Nanobody design against a probable molybdenum cofactor guanylyltransferase

This site mixes greasy side chains with acids, bases and amides, spread over helices and loops. A binder must cover the nonpolar parts while giving any polar group it buries a suitable partner. The target is a probable molybdenum cofactor guanylyltransferase from Weeksellaceae, and the binder is a nanobody. Every structure and binding verdict here comes from computation, not experiment.

Target sequence: MKTYILSGGKSSRMGTDKGLVLLHQKPLVSYLIETLQNIAQEIKIIAHEPGYLNFNLPVIQDYYPEKGPLGGIFTALRDAKSDCLVISVDTPFISANHFIKMMEAHQENQLTLAFSDTKMYPLFGIYPHQIITQVEKSIQQNKLKLMDFLDGNSYQKVDFNFSMLEKMNINTFEELKTAEKILENGN

Starting nanobody: DVQLVESGGGLVQAGGSLGLSCAASGTILSLGIVGWYRQAPGKQREMVATSFSGRYIYYADSAKGRFTISRDNAKNTVYLQMNSLKPEDTAVYYCNYERYSLDLGKTEYWGQGTQVTVSS

A model of the two together, with the target as the first chain:
Amino acid sequence: MKTYILSGGKSSRMGTDKGLVLLHQKPLVSYLIETLQNIAQEIKIIAHEPGYLNFNLPVIQDYYPEKGPLGGIFTALRDAKSDCLVISVDTPFISANHFIKMMEAHQENQLTLAFSDTKMYPLFGIYPHQIITQVEKSIQQNKLKLMDFLDGNSYQKVDFNFSMLEKMNINTFEELKTAEKILENGN
Amino acid sequence: DVQLVESGGGLVQAGGSLGLSCAASGTILSLGIVGWYRQAPGKQREMVATSFSGRYIYYADSAKGRFTISRDNAKNTVYLQMNSLKPEDTAVYYCNYERYSLDLGKTEYWGQGTQVTVSS
């Protein structure tokens, strides 16, 4: 399945791109790339920072800049011209088995979203190409809240039992330190 | 205070080779993206090669197969080996360092540059 890693961009309040932040001397995005390299058909990165060129994967800039996650989803659908998997650098530790489970559960033309502990992970999902016009319309109307868009659409739920590390959304220095400790203990 | 000091520039004949180095102080190059940019007269500054985390390396199309970026983390130094030089490679070459931090954002530093001149 064609797979798109959504990175941070100008939408970050600190102006920093999370995927390029180091954890154990490795960029956060590299954890996703290493997990996906043997299971994804194609991997592309949707990002603006030139630092992503270091991973020798195609880097695509958002077609509609500064439009949040819907902008990234639109760019992925436009490039893929098919159903595609979308994954955020915010959850860099999703395991290979979870990606395989998502791909196996997917039915053509169906929006498929990951859940764990009743929480939706909308940026771990398979987005059907047929919704591209609806996504673009939402962007053009400046209706940018991803959860509002998803509430207007039917979707298949895939339930997971994520570990603490897998569900960790790294947004702060303290969360980064917590992730470091978990990785050290999991040697 | 972060400083990046380039060296190794000079005049070279077309088809020749030249090695550039960039020594850093006040920072640790292994914590970020370090690389080489160049600016020819009347042109925009362009990326030539970068190295991230010692494993991830990028080359611009103009540099692939001719240039090699490397780093020595113990010496806090990055190198650019340039082979098969062409007159089009004539430019001021700049060392660049970028670091990404959740609390401080993106920080970026530039060297003063070193001139490379390739004569026909």
């Amino acid at each position: 399945m064609k797979t798109y890693i959504l990175s941070g961009g100008k939408s970050s309040r600190m102006g920093t791109d999370k995927g390029l932040v180091l954890l154990h001397q490795k960029p956060l995005v590299s954890y996703l790339i290493e997990t996906l390299q043997n299971i994804a058909q194609e991997i592309k990165i949707i990002a603006h920072e030139p630092g992503y060129l270091n991973f020798n994967l195609p880097v695509i800039q958002d077609y509609y800049p500064e439009k949040g996650p819907l902008g990234g989803i639109f760019t992925a659908l436009r490039d893929a011209k098919s159903d595609c998997l979308v994954i955020s650098v915010d959850t860099p530790f999703i395991s290979a088995n979870h990606f395989i489970k998502m791909m196996e559960a997917h039915q053509e033309n169906q929006l498929t979203l990951a859940f764990s502990d009743t929480k939706m992970y909308p940026l771990f999902g398979i987005y059907p190409h047929q919704i591209i016009t609806q996504v673009e319309k939402s962007i053009q109307q400046n209706k940018l809240k991803l959860m509002d868009f998803l509430d207007g659409n039917s979707y298949q739920k895939v339930d997971f039992n994520f570990s603490m590390l897998e569900k960790m959304n790294i947004n702060t220095f303290e969360e980064l330190k917590t992730a470091e400790k978990i990785l050290e203990n999991g040697n | 205070d972060v400083q990046l000091v380039e060296s190794g520039g000079g005049l070279v004949q077309a088809g020749g080779s030249l090695g550039l180095s960039c020594a850093a102080s006040g920072t640790i190059l292994s914590l970020g993206i370090v690389g080489w940019y160049r600016q020819a007269p009347g042109k925009q500054r362009e990326m030539v090669a970068t190295s991230f985390s010692g494993r991830y390396i990028y080359y611009a199309d103009s540099a692939k197969g001719r240039f090699t970026i490397s780093r020595d983390n113990a010496k806090n130094t990055v190198y650019l080996q340039m082979n098969s030089l062409k007159p089009e490679d004539t430019a001021v070459y700049y060392c660049n360092y970028e670091r990404y931090s959740l609390d401080l954002g993106k920080t970026e530093y530039w060297g003063q540059g070193t001139q490379v001149t390739v004569s026909s």

Numbering is sequential along each chain, not by an antibody scheme. All mutations are in the binder. Each round is compared with the parent, the best design so far.

Round 1. Q: What happens with T50Q, F52L, R55S and I57L, all in CDR2? A: Predicted binding is much weaker. In the parent, Thr50 hydrogen-bonds to target Asn54, Phe52 lies against target Leu20, Leu22, Pro27, Asn54 and Phe55, and Arg55 forms a salt bridge with target Glu34. The variant has no reliable modelled placement, and no single mutation can be blamed.

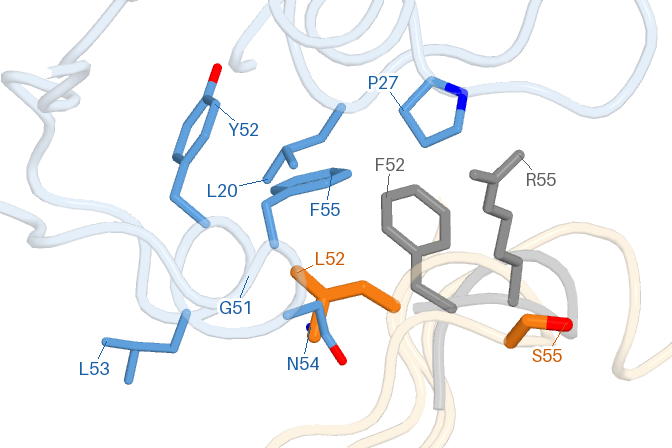
F52L and R55S overlaid on the parent's pose, with old side chains gray, new ones orange and target residues, including Leu20, Pro27 and Phe55, blue. Dashes in these pictures mark polar contacts in a single prediction; the description keeps to bonds found in a majority of the models.

Round 2. Q: How does G54D in CDR2 fare alone? A: Computed binding goes down sharply. Neither glycine nor aspartate makes lasting contact with the target here, so the contacts do not explain the drop.

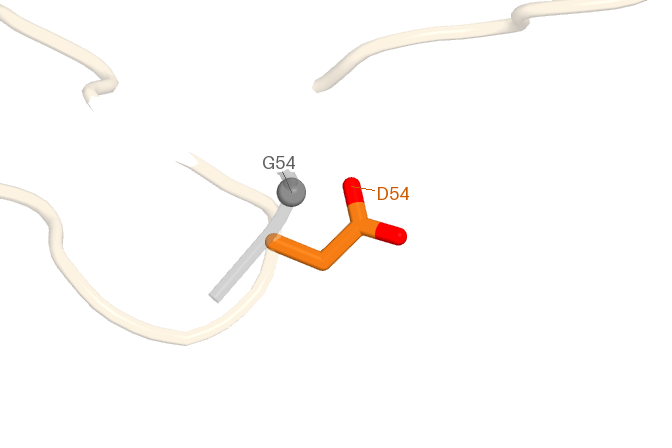
G54D, with the old binder overlaid on the new pose and no target residue near enough to draw.

Round 3. Q: What about I33L in CDR1, G54D and Y56F in CDR2, and T107N in CDR3? A: Predicted binding is stronger, and this becomes the parent. Phe56 lacks the tyrosine's hydrogen bond to target Glu34 and its packing against target Asn54, but keeps target Pro27, Ser30 and Phe55 and adds Lys26. Leu33 only grazes target Gly51, which binder Phe52 now covers, while binder Tyr100 loses target Asp17. Binder positions 54 and 107 make no lasting contact. The credit cannot be divided, and G54D's poor showing alone suggests that context matters.

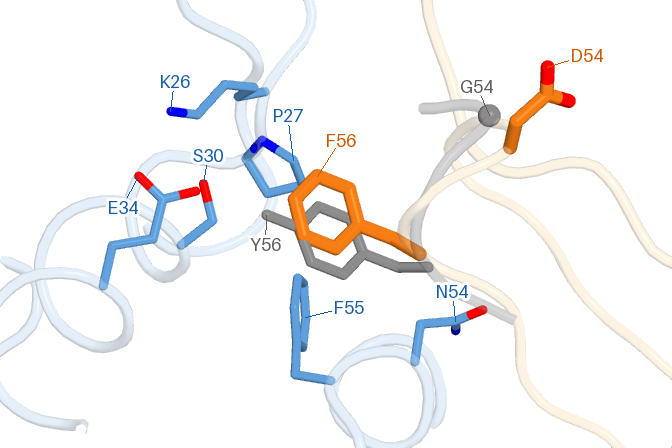
Y56F and G54D, with target Lys26, Pro27, Ser30, Glu34 and Phe55.

Round 4. Q: What does F52L do by itself in CDR2? A: It is expected to hurt. Leucine keeps target Pro27 and Phe55 but loses Leu20, Leu22, Gly51 and Asn54, and binder Phe56 trades target Lys26 for Asn54. Leucine is also hydrophobic, so the ring's breadth is probably what suits this largely nonpolar patch.

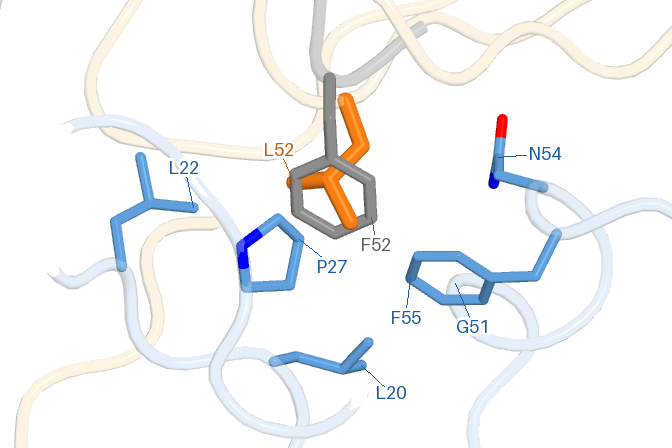
F52L, with target Leu20, Leu22, Pro27 and Phe55.

Round 5. Q: How do G32R in CDR1, I57L and Y58W in CDR2, and S101G in CDR3 perform together? A: The variant is far inferior by the score and cannot be placed with confidence. Parent Tyr58 rests against target Leu53 and Asn54, with a backbone hydrogen bond to the latter, while the other mutated positions only brush the target. The added bulk of tryptophan or arginine may not fit, but neither is tested alone.

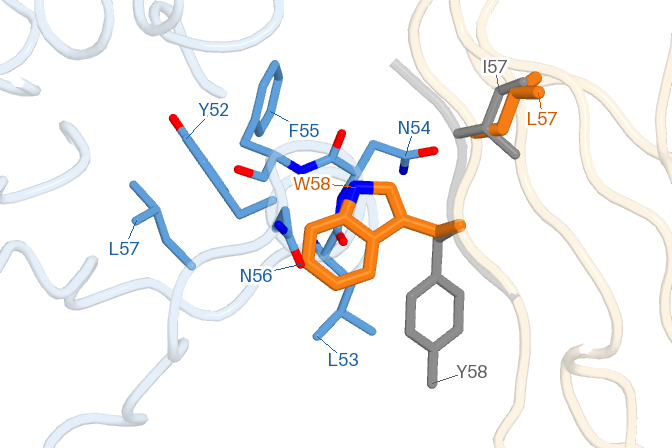
Y58W and I57L overlaid on the parent's pose, with target Leu53, Asn54 and Phe55.

Round 6. Q: What follows from F56D in CDR2 with L102F, D103S and L104N in CDR3? A: The set is predicted to diminish binding greatly. Asp56 keeps target Phe55 but loses Lys26, Pro27 and Ser30, plausibly because a small charged group cannot replace a ring. Phe102 gains target Lys18 and Ile170 but loses Leu176, and Ser103 gives up target Phe173. Position 104 loses a glancing touch on target Met14.

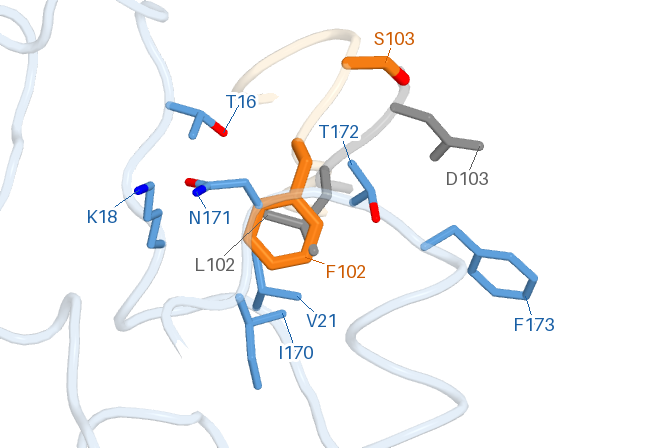
L102F and D103S, with target Lys18, Val21, Ile170 and Phe173.

Round 7. Q: And F56V in CDR2 with L102I, L104M and G105P in CDR3? A: Computed binding goes down steeply. Val56 touches target Asn54 and Phe55 but, like aspartate, misses Lys26, Pro27 and Ser30, so hydrophobicity alone seems unable to replace the ring's reach. Ile102 adds target Lys18, Ile170 and Phe173 while losing Leu176. Met104 and Pro105 remain peripheral, although proline could also reshape the loop.

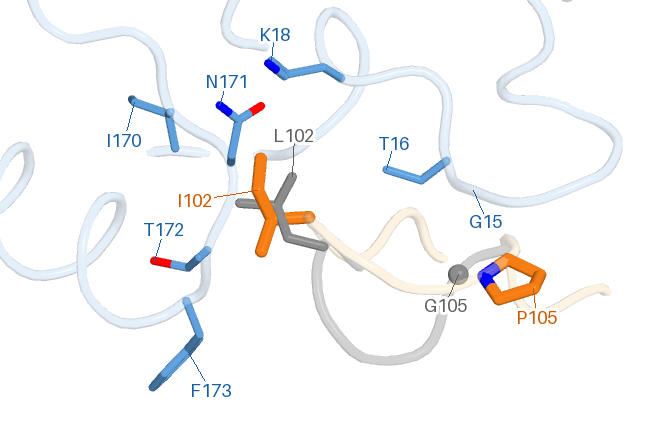
L102I and G105P, with target Gly15, Lys18, Ile170 and Phe173.

Round 8. Q: What is the effect of T50S in CDR2 with S101G, L104V and G105W in CDR3? A: Predicted binding is far weaker. Ser50 preserves the hydrogen bond to target Asn54, and Gly101 gains a backbone hydrogen bond to target Thr16, but binder Tyr58 loses its backbone bond to target Asn54. Val104 and Trp105 merely skim the target. These modest changes do not readily account for so large a loss.

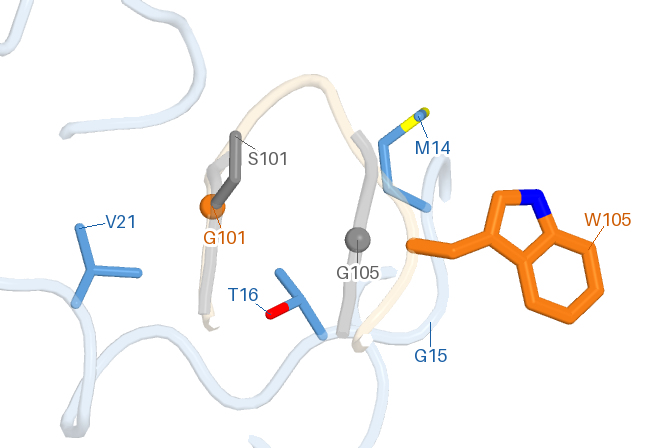
S101G and G105W, with target Met14, Gly15, Thr16 and Val21.

Round 9. Q: How do S51L and F52I in CDR2 fare with S101Q and K106Y in CDR3? A: They are expected to hurt badly, and no dependable pose emerges. Both serines are marginal contacts, but the set removes the Phe52 ring and the salt bridge from Lys106 to target Glu49, which neutral tyrosine cannot make. Either loss could contribute.

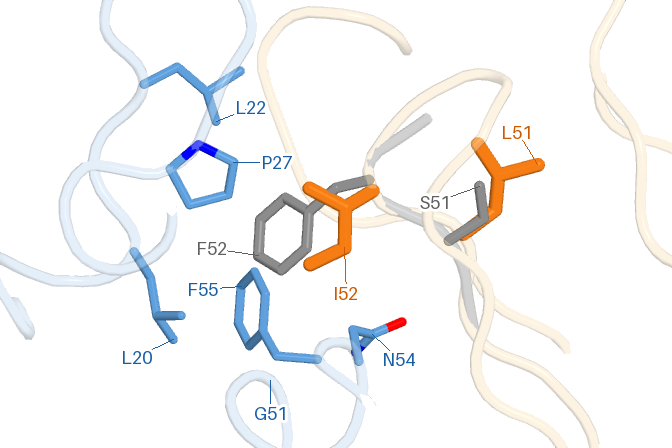
F52I and S51L overlaid on the parent's pose, with target Leu20, Leu22, Pro27 and Phe55.

Round 10. Q: What does Y100I do in CDR3? A: Computed binding goes down a long way, and the pose becomes uncertain. Tyr100 packs against target Leu20 and Val21 and hydrogen-bonds to target Glu49. Isoleucine offers neither a ring nor a hydroxyl, so either could be the missing feature.

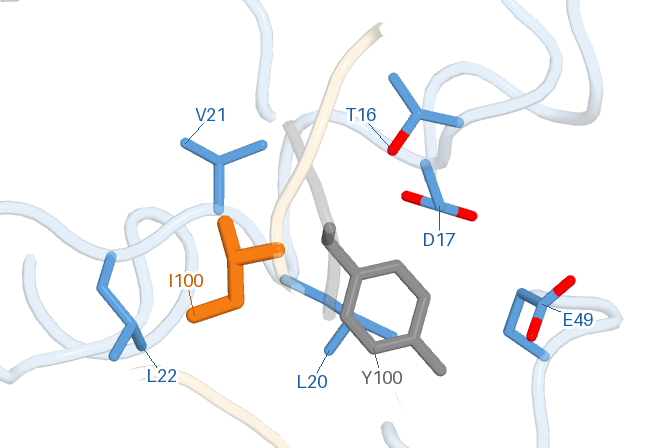
Y100I overlaid on the parent's pose, with target Leu20, Val21 and Glu49.

Round 11. Q: What does E98I do in CDR3? A: It is predicted to boost binding, and the variant becomes the parent. Glu98 puts a negative charge close to target Glu49, whereas neutral isoleucine only brushes that residue. The gain probably reflects relief of repulsion more than new packing.

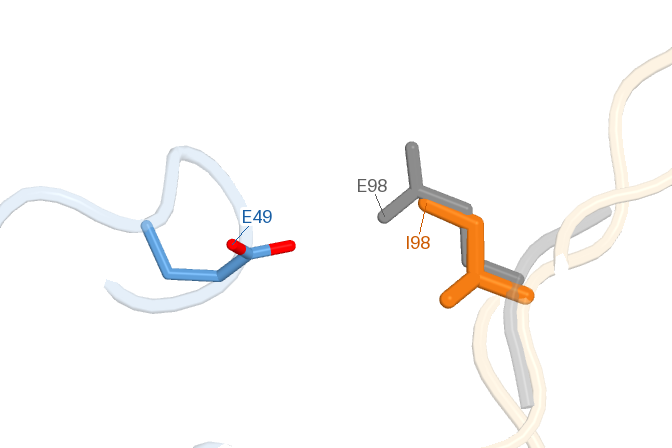
E98I, with target Glu49.

Round 12. Q: What comes of L33F in CDR1, R55K in CDR2, and Y100D and L102F in CDR3? A: Predicted binding is much weaker, with no trustworthy placement. Asp100 would put an acid back near target Glu49, a plausible liability. Yet the set also alters binder Arg55, the partner of target Glu34, and binder Leu102, which lies against target Lys18, Val21, Asn171, Thr172 and Leu176, so the cause is unresolved.

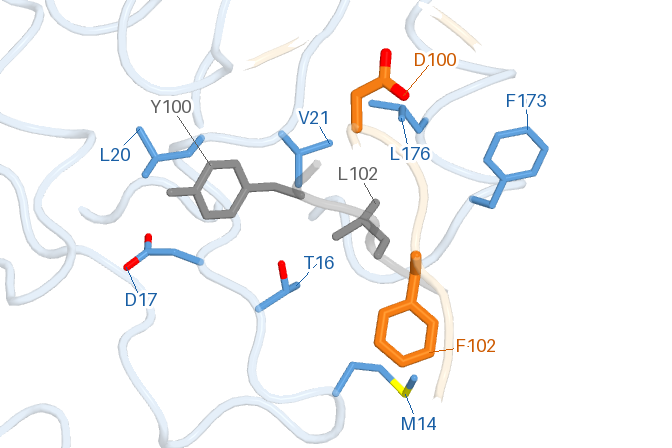
L102F and Y100D overlaid on the parent's pose, with target Leu20, Val21, Phe173 and Leu176.

Round 13. Q: How does Y100F in CDR3 compare? A: It is far inferior by the score, and its pose is unsettled. Phenylalanine keeps the ring and removes only the hydroxyl, which suggests that the hydrogen bond to target Glu49 is important.

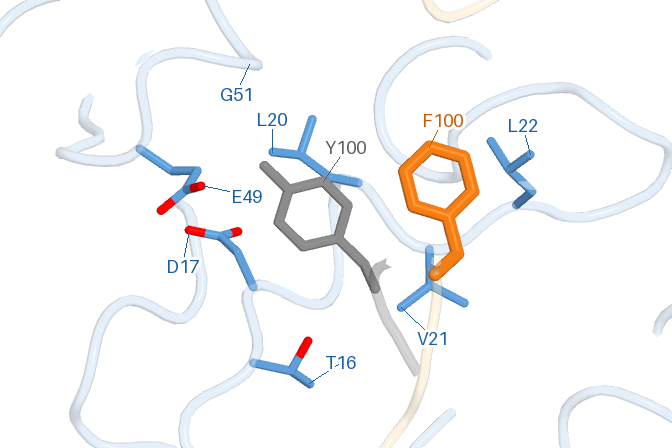
Y100F overlaid on the parent's pose, with target Leu20, Val21 and Glu49.

Round 14. Q: What about S51D, F52V and R55P in CDR2 with S101L in CDR3? A: Computed binding goes down heavily, and the model finds no convincing arrangement. Valine is smaller still than the leucine tried at position 52. Proline cannot form the salt bridge to target Glu34 and may distort CDR2. The individual effects cannot be separated.

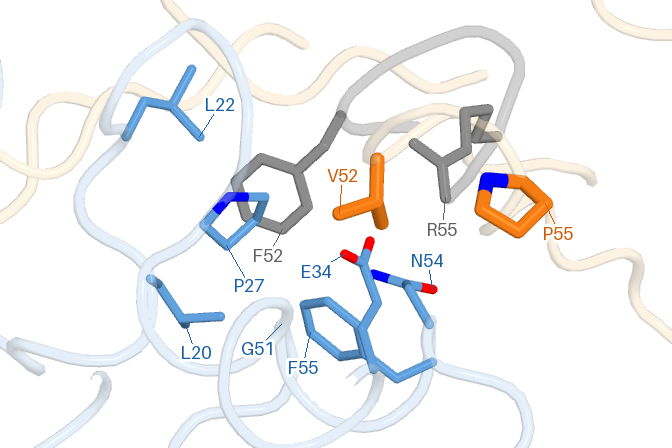
F52V and R55P, with target Leu20, Pro27, Glu34 and Phe55.

Round 15. Q: What results from D54E and Y58K in CDR2 with L102A and K106R in CDR3? A: The combination is predicted to diminish binding severely and yields no reliable pose. Two swaps preserve charge, but Lys58 removes the ring beside target Leu53, and Ala102 is probably too short to span target Val21 and Leu176. Lost packing is a reasonable but unproven explanation.

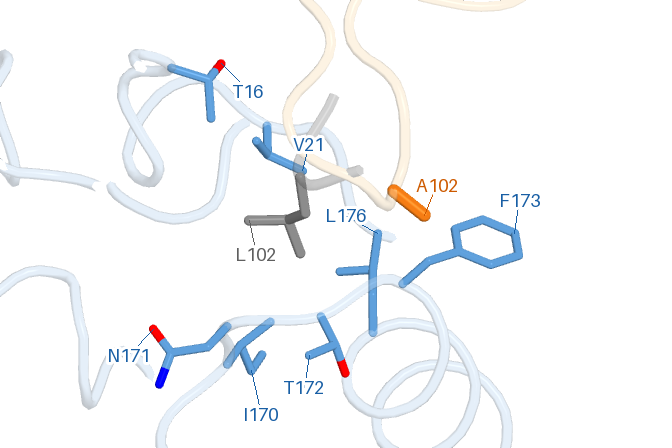
L102A overlaid on the parent's pose, with target Val21, Asn171, Thr172 and Leu176.

Round 16. Q: How does Y100K in CDR3 perform? A: It is expected to hurt greatly, and the placement is uncertain. Lysine could in principle pair with target Glu49, but its flexible, charged chain is probably a poor substitute for a ring against target Leu20 and Val21.

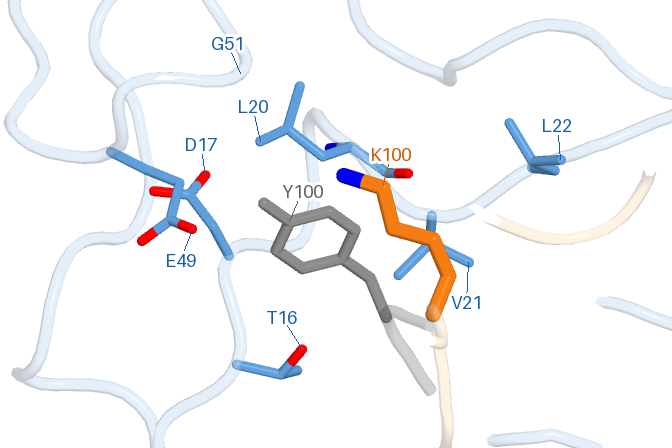
Y100K overlaid on the parent's pose, with target Leu20, Val21 and Glu49.

Round 17. Q: And Y100L in CDR3? A: Predicted binding is far weaker, again without a dependable pose. Leucine could suit target Leu20 and Val21 but cannot hydrogen-bond to target Glu49. Taken together, the substitutions suggest that this position needs both ring and hydroxyl.

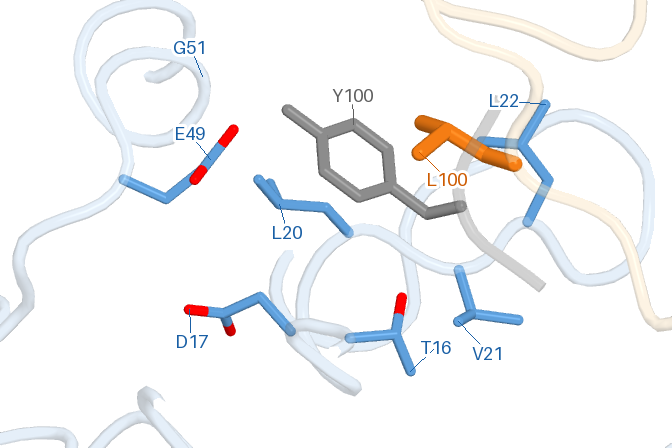
Y100L overlaid on the parent's pose, with target Leu20, Val21 and Glu49.

The best design comes from round 11 and carries I33L, G54D, Y56F, E98I and T107N. Its predicted binding is much stronger than the starting nanobody's, and its interface is modelled with confidence.

Final sequence: DVQLVESGGGLVQAGGSLGLSCAASGTILSLGLVGWYRQAPGKQREMVATSFSDRFIYYADSAKGRFTISRDNAKNTVYLQMNSLKPEDTAVYYCNYIRYSLDLGKNEYWGQGTQVTVSS

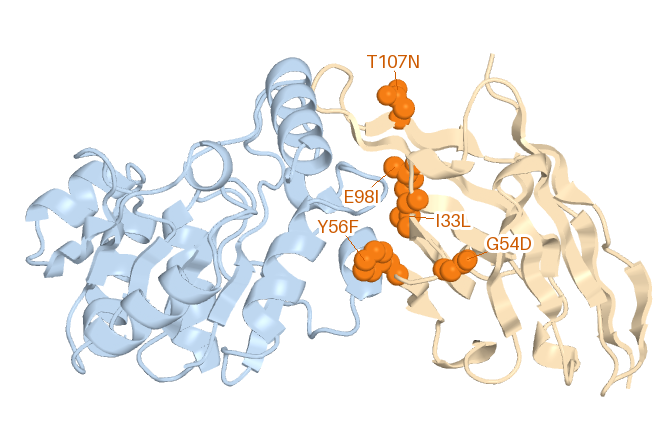
The final complex, with the target pale blue, the binder pale orange and side chains that differ from the start as orange spheres.

The predictions favor aromatic rings in CDR2: Phe52 over target Leu20, Leu22, Pro27 and Phe55, and, on less direct evidence, Phe56 beside target Pro27 and Ser30 and Tyr58 against target Leu53. In CDR3 they favor Tyr100, which combines nonpolar packing with a hydrogen bond to target Glu49, and a neutral residue such as isoleucine at position 98.

The best model also keeps binder Thr50 hydrogen-bonded to target Asn54, Leu102 against target Val21 and Leu176, Asp103 against target Phe173, and salt bridges from Arg55 to target Glu34 and Lys106 to target Glu49, though none of these is tested alone. The predictions argue against shrinking the CDR2 rings, replacing Tyr100 even with phenylalanine, or placing an acid next to target Glu49.